# Fitting a nanobody to the helices of an exonuclease subunit

The small subunit of exodeoxyribonuclease 7 from Actinomycetes poses a problem of mixed chemistry. At this mostly helical site, leucines, a valine and a tryptophan sit among many glutamates. A binder has to cover the greasy side chains while leaving the charged ones with water or a polar partner.

Target sequence: MKPISQLGYEEARDELIDVVQQLEQGGLDLEASLKLWERGEELAKCCEAHLAGARKRVEDVLASRESDEA

Starting nanobody: QVQLQESGGGLVQAGGSLRLSCAASGSTDSIGMMGWYRQAPGKQRELVAVIIYGTIFWADSVKGRFTISRDNAKNTVYLQMDSLRPEDTAVYYCNAKLRYSYEVEYWGQGTQVTVSS

Predicted complex (target, then binder):
């Protein structure tokens, strides 16, 4: 199984959706639910890192345009 | 930085009820999860209940007797404790874990619950 740090955005998103669905179904014991929530948080962090990278790229392009027009 | 303040503890007879509150303040947008723990004299602190995505998970020892709920507008979680037993006597602690960094957590100072026979 891949480390979460190696997942692409879509892979992390899809697994996160599955984690959330399992937690919403209930029926897990307390320790299992906590561990699953922790994995969901790591997947969400992975997703957020991908989105932050995309946002930074857009910001760099916009800053470059402003510099060129000055 | 998150600050947690518990309230609602006290002395109650077996079979009775108490409602605990935990109000969060400070950087509350960073909280990923809140839950309740307890520590009886001479024992390790144990997780009692959490609420995750609207679903409640409990320790077996309190299932059916305790209910956790959250008021997101007030950043407050509640622990409704019914059918209390002397074995429920403990200091009850509120806990918050950060979003994305669940290893970073905050604790309240605790509130004493004492259940007499």
């Amino acid at each position: 199984m891949k480390p979460i740090s190696q997942l692409g955005y879509e892979e992390a998103r899809d697994e996160l959706i599955d984690v959330v669905q399992q937690l919403e179904q209930g029926g897990l014991d307390l320790e299992a639910s906590l561990k699953l929530w922790e994995r969901g948080e790591e997947l969400a962090k992975c997703c957020e890192a991908h989105l932050a990278g995309a946002r930074k790229r857009v910001e760099d392009v916009l800053a470059s345009r402003e510099s060129d027009e000055a | 930085q998150v600050q947690l303040q518990e309230s609602g503890g006290g002395l109650v007879q077996a079979g009775g009820s108490l409602r605990l509150s935990c109000a969060a303040s400070g950087s509350t947008d960073s909280i990923g999860m809140m839950g309740w723990y307890r520590q009886a004299p001479g024992k390790q602190r144990e997780l009692v209940a959490v609420i995750i995505y609207g679903t409640i998970f409990w320790a077996d020892s309190v299932k059916g007797r305790f209910t956790i709920s959250r008021d997101n507008a007030k950043n407050t979680v509640y622990l409704q404790m019914d059918s209390l037993r002397p074995e429920d006597t403990a200091v009850y602690y509120c806990n918050a874990k950060l979003r994305y960094s669940y290893e970073v957590e905050y604790w309240g100072q605790g509130t004493q619950v004492t259940v007499s026979s």

Residues are numbered sequentially along each chain, not by an antibody scheme, and CDR1 to CDR3 are the nanobody's binding loops. All structures and binding effects here are computed, so they are plausible estimates rather than measurements.

## Round 1: V50F/Y100H/Y102F

Would V50F/Y100H/Y102F improve our starting design?

Prediction: No, it is a large setback.

The variant has no reliable pose. In the starting CDR3, Y100 lies against target A44, K45 and E48, while Y102 covers target W37, E38 and E42 and hydrogen-bonds to E42. Phenylalanine lacks tyrosine's hydroxyl, and V50F adds bulk in CDR2 near target L30 and S33. Any of the swaps could be responsible.

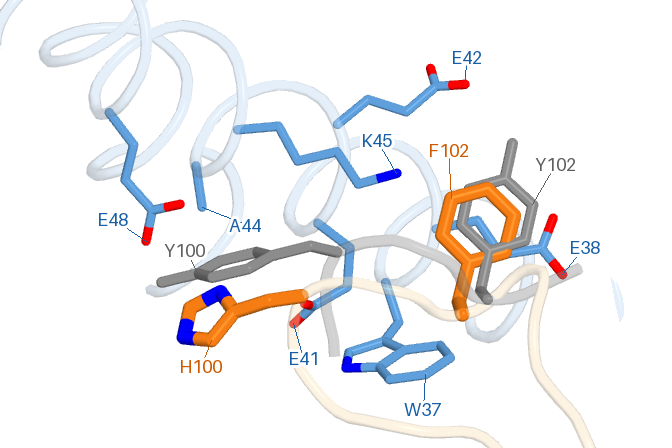
Y102F and Y100H near target W37, E42 and K45, with old side chains gray, new ones orange and target residues blue. These views use one predicted model apiece and draw its polar contacts as dashes; a bond that most other predictions lack is treated as absent in the text.

## Round 2: F57R/Y102W

Is F57R/Y102W predicted to bind more strongly than the starting design?

Prediction: No, much more weakly.

F57 in CDR2 rests on target L23, G26, L28 and S33, around a loop between helices. Arginine brings charge to this largely nonpolar patch, and tryptophan demands more room at binder position 102. Either may explain why no convincing complex emerges.

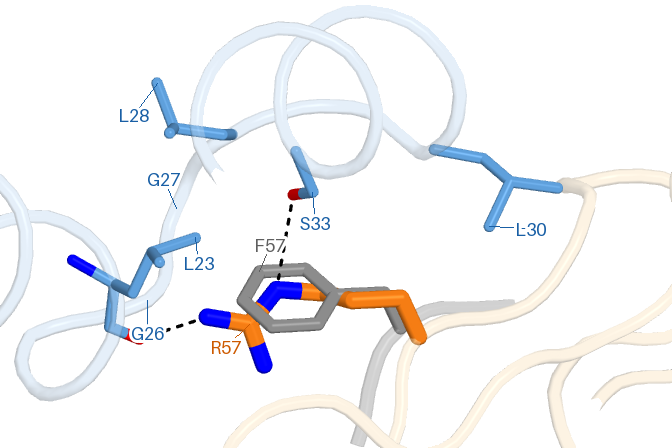
F57R beside target L23, G26, L28 and S33.

## Round 3: F57L/Y102P

Does F57L/Y102P gain or lose predicted affinity?

Prediction: It loses a great deal.

Binder L57 trades the loop patch for target L30, and its neighbours I52 and Y53 also shed contacts. Binder P102 still meets target W37 but offers no hydrogen bond to E42. Binder K97 gains a salt bridge to target E38, while binder E103 comes close to the like-charged target E42.

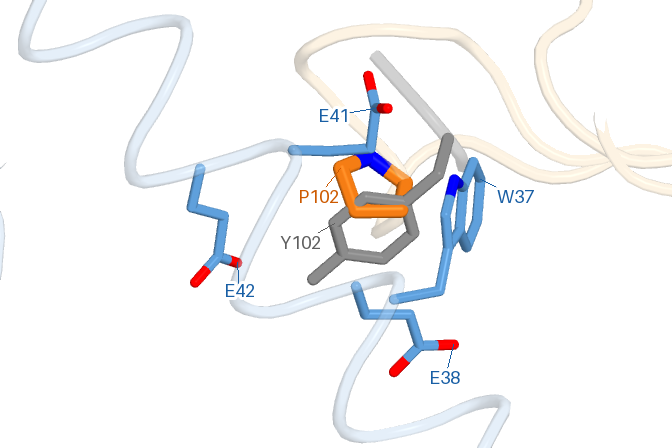
Y102P against target W37, E38, E41 and E42.

## Round 4: Y53F/Y100F/Y102D

True or false: Y53F/Y100F/Y102D is expected to bind less tightly than the starting design.

Prediction: True, far less tightly.

Binder D102 makes no lasting contact, plausibly because the target's glutamates repel it. Binder F100 shifts toward target L16, V20 and W37, giving up the backbone hydrogen bond to E41. In CDR2, F53 adds contact with target W37, but the new packing evidently cannot offset the losses.

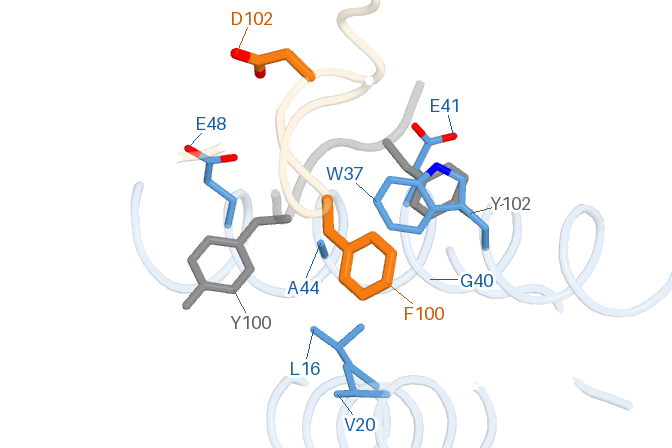
Y100F and Y102D with target L16, V20, W37 and E41, the old binder laid onto the new pose.

## Round 5: F57Y/Y100F

How does F57Y/Y100F affect computed affinity?

Prediction: Affinity increases.

Binder Y57 keeps the ring's contacts and adds a hydrogen bond to the backbone of target L23. Binder F100 lets go of target E48 but retains A44, K45 and the backbone bond to E41. The new hydrogen bond is a plausible cause, though the swaps are not tested separately. Both carry forward into the best design so far.

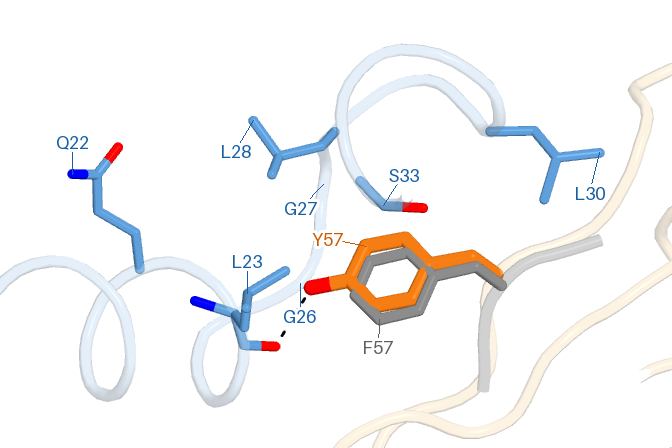
F57Y among target L23, G26, L28 and S33.

## Round 6: G32S/Y57E/R99L

Would G32S/Y57E/R99L improve on the best design so far?

Prediction: No, it is a major setback.

Y57E replaces the ring on the target's loop with a negative charge, probably a poor match for an acidic protein. Binder G32 (CDR1) and R99 (CDR3) only graze target W37 and E41, respectively. The variant cannot be placed reliably, so their part is unclear.

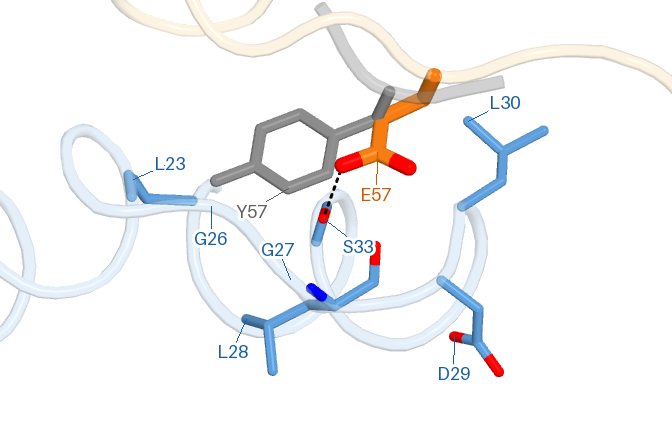
Y57E near target L23, L28 and D29.

## Round 7: G32Y/K97F

Is G32Y/K97F a stronger predicted binder than the best design so far?

Prediction: No, a far weaker one.

Binder K97, in CDR3, leans on target W37, with binder G32 close by. Aromatic rings might seem good company for tryptophan, yet no clear binding mode remains. Crowding is one possibility, and the loss of glycine's backbone freedom is another.

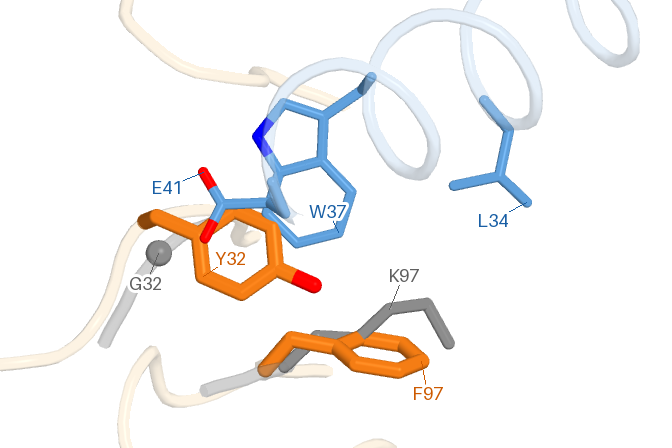
G32Y and K97F near target L34, W37 and E41, the variant laid onto the earlier design's pose.

## Round 8: Y53V/R99H/Y102K

Does Y53V/R99H/Y102K raise or lower modelled affinity?

Prediction: It lowers it sharply.

Binder Y53 covers target V20 and L23, which valine may be too short to reach. Lysine at binder position 102 could in principle pair with glutamates, but it sacrifices the ring against target W37. The pose is too uncertain to check either idea.

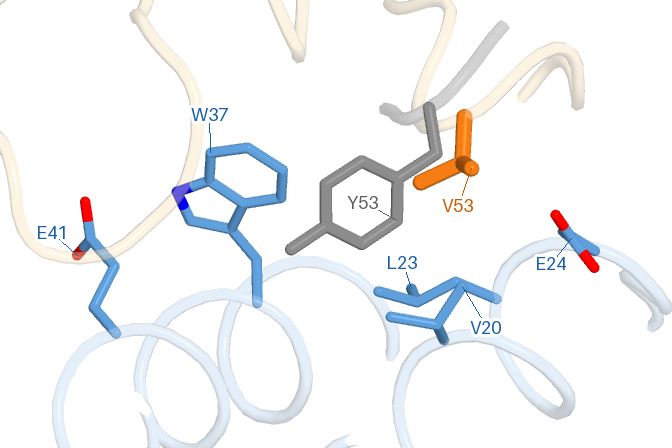
Y53V beside target V20, L23 and E24.

## Round 9: W58E/L98G/F100Q

True or false: W58E/L98G/F100Q is predicted to bind less tightly than the best design so far.

Prediction: False; it binds more tightly.

Binder Q100 preserves the backbone hydrogen bond to target E41 and the packing against A44 and K45, so these need no ring. Binder positions 58 (CDR2) and 98 (CDR3) remain peripheral, while K97 gains contact with target L34. Such modest changes do not clearly explain the gain. All three swaps join the best design so far.

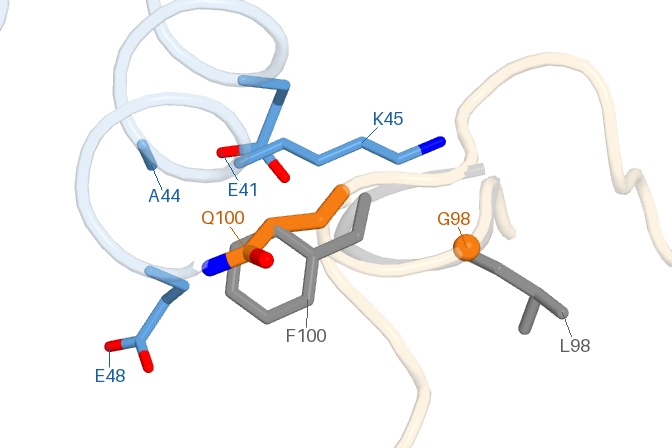
F100Q and L98G with target E41, A44, K45 and E48.

## Round 10: Y57V/R99E/Q100W

What does Y57V/R99E/Q100W do to predicted affinity?

Prediction: Affinity falls steeply.

The nanobody no longer finds a well-defined position. Valine cannot reproduce binder Y57's hydrogen bond to target L23, R99E puts an acid near target E41, and Q100W adds bulk against the helix. All could contribute.

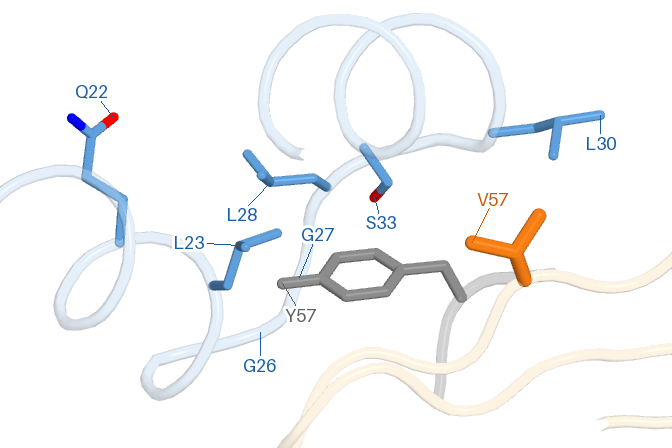
Y57V next to target L23, G26 and L28.

## Round 11: Y53T/Y57V/E58M

Would switching to Y53T/Y57V/E58M improve our hit?

Prediction: No, it is a severe setback.

Binder Y53 and Y57 together cover target V20, L23, E24 and the adjoining loop, whereas binder E58 only brushes target L30. Shrinking both rings probably strips away much of CDR2's packing, and no trustworthy pose results.

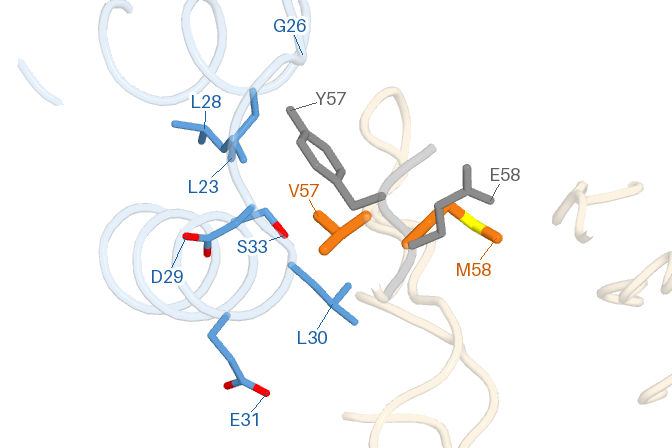
Y57V and E58M near target L23, L28 and L30, the variant laid onto the earlier design's pose.

## Round 12: M33L/I52V/Q100N

Is M33L/I52V/Q100N expected to bind more strongly than the best design so far?

Prediction: No, more weakly.

Each swap shortens a side chain's reach. Binder L33 (CDR1) loses target L34, and binder V52 (CDR2) loses target S33, though both still touch target W37. Binder N100 gains a hydrogen bond to target E48 but leaves A44. The lost packing seems to outweigh the new bond.

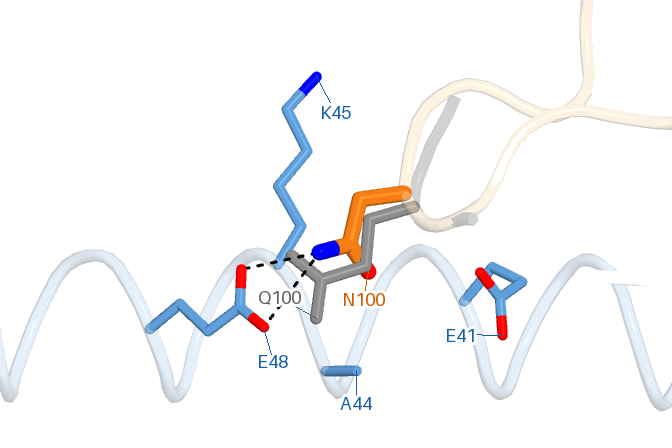
Q100N with target E41, A44, K45 and E48.

## Round 13: A59P/Y102L

Does A59P/Y102L gain or lose computed affinity?

Prediction: It loses heavily.

Leucine keeps binder position 102 hydrophobic, but its side chain cannot hydrogen-bond to target E42. Binder A59 hardly meets target L30, yet proline there could distort CDR2. With no dependable pose, the cause stays open.

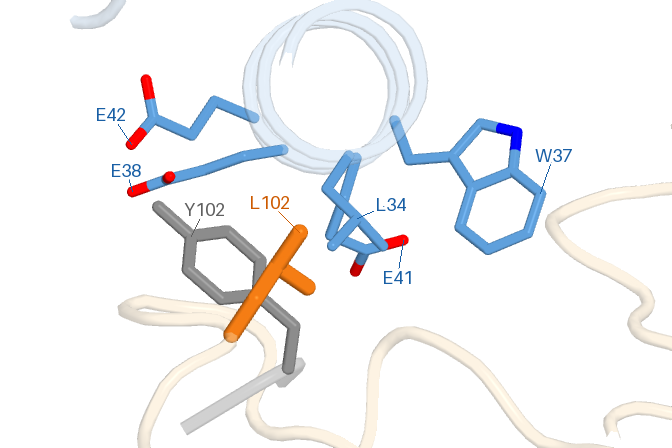
Y102L beside target W37, E38 and E42.

## Round 14: K97Y/Q100M/Y102N

True or false: K97Y/Q100M/Y102N is modelled to bind less tightly than the best design so far.

Prediction: True, by a wide margin.

These swaps replace CDR3's main contact residues, which follow the target helix from L34 to K45, and the binding mode becomes uncertain. Asparagine is probably too small to span target W37 and E42 as binder Y102 does.

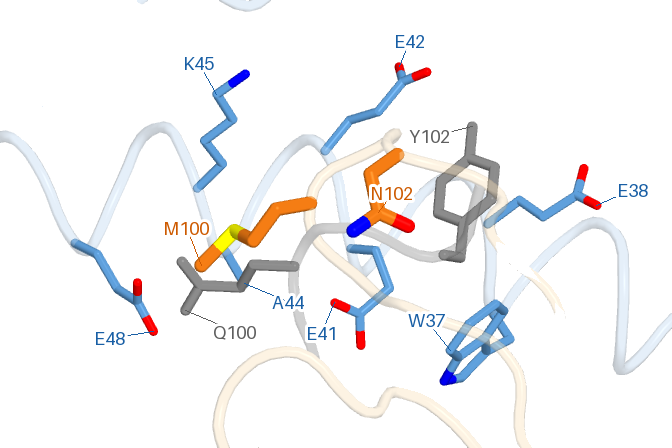
Q100M and Y102N along target W37, E41, E42 and K45.

## Round 15: Y53F/Y57M/Y102M

How does Y53F/Y57M/Y102M change expected affinity?

Prediction: Affinity decreases greatly.

Each swap keeps a greasy side chain but removes a hydroxyl, and the methionines also give up the rings that face target L23 and E42. No credible arrangement emerges, suggesting that hydrophobicity alone is not enough.

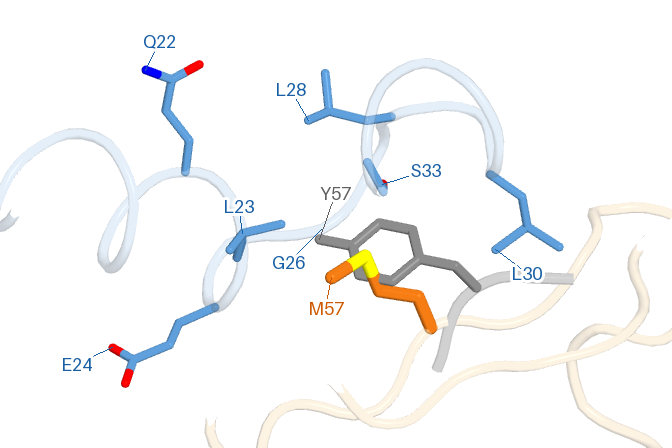
Y57M near target L23, G26, L28 and S33.

## Round 16: G32L/Y102D

Would G32L/Y102D be a step up from the best design so far?

Prediction: No, a long step back.

As in round 4, Y102D puts an acid in a position facing target E38 and E42, where repulsion is likely. G32L may also crowd target W37, but the complex is too poorly defined to tell.

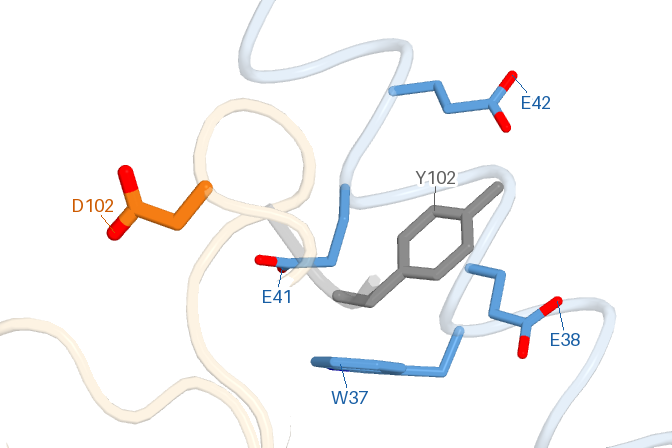
Y102D near target W37, E38 and E42, the variant laid onto the earlier design's pose.

## Round 17: I52F/Y57F

Is I52F/Y57F a stronger modelled binder than the best design so far?

Prediction: No, a much weaker one.

The variant has no settled pose. Y57F removes the hydroxyl that bonds to target L23, but the starting design docks with phenylalanine there. Suspicion therefore leans toward I52F, whose ring may not fit among target L23, S33 and W37.

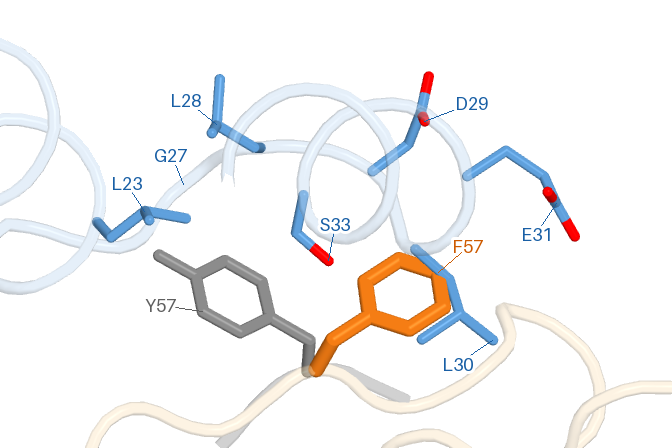
Y57F near target L23, L28 and S33, the variant laid onto the earlier design's pose.

## The resulting design

The best design overall carries F57Y/W58E/L98G/Y100Q, from rounds 5 and 9. It is predicted to bind better than the start, with moderate confidence in its interface.

Final sequence: QVQLQESGGGLVQAGGSLRLSCAASGSTDSIGMMGWYRQAPGKQRELVAVIIYGTIYEADSVKGRFTISRDNAKNTVYLQMDSLRPEDTAVYYCNAKGRQSYEVEYWGQGTQVTVSS

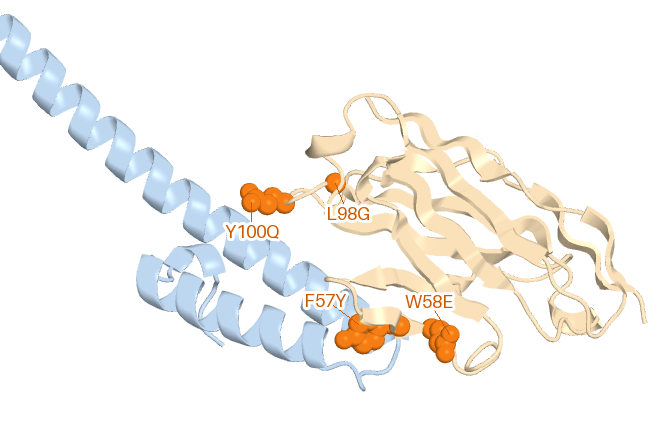
The whole final complex, target pale blue and binder pale orange, with side chains that differ from the start as orange spheres.

## What this target wants

The predictions favor closely fitted packing over the target's hydrophobic residues. Binder M33 and K97 lay long, flexible side chains on target L34 and W37, and framework L47 meets target L30. The binder's branched I52 fits among target L23, S33 and W37, and its aromatic Y53 covers target V20, L23 and E24.

Around that patch, they favor hydrogen bonds. Binder T55 and Y57 bond to the target backbone at E24 and L23, respectively, and binder Y102 bonds to target E42. Tyrosine seems to suit 57 and 102 because it supplies both a ring and a hydroxyl. Binder position 100 uses its backbone to reach target E41 and accommodates tyrosine, phenylalanine or glutamine.

The predictions argue against replacing binder Y102 or K97, removing the rings at 53 and 57, enlarging G32, resizing I52, or pointing acids at the target's glutamates. Every round combines swaps, so these cautions are inferences from recurring or combined changes, and none isolates a single position.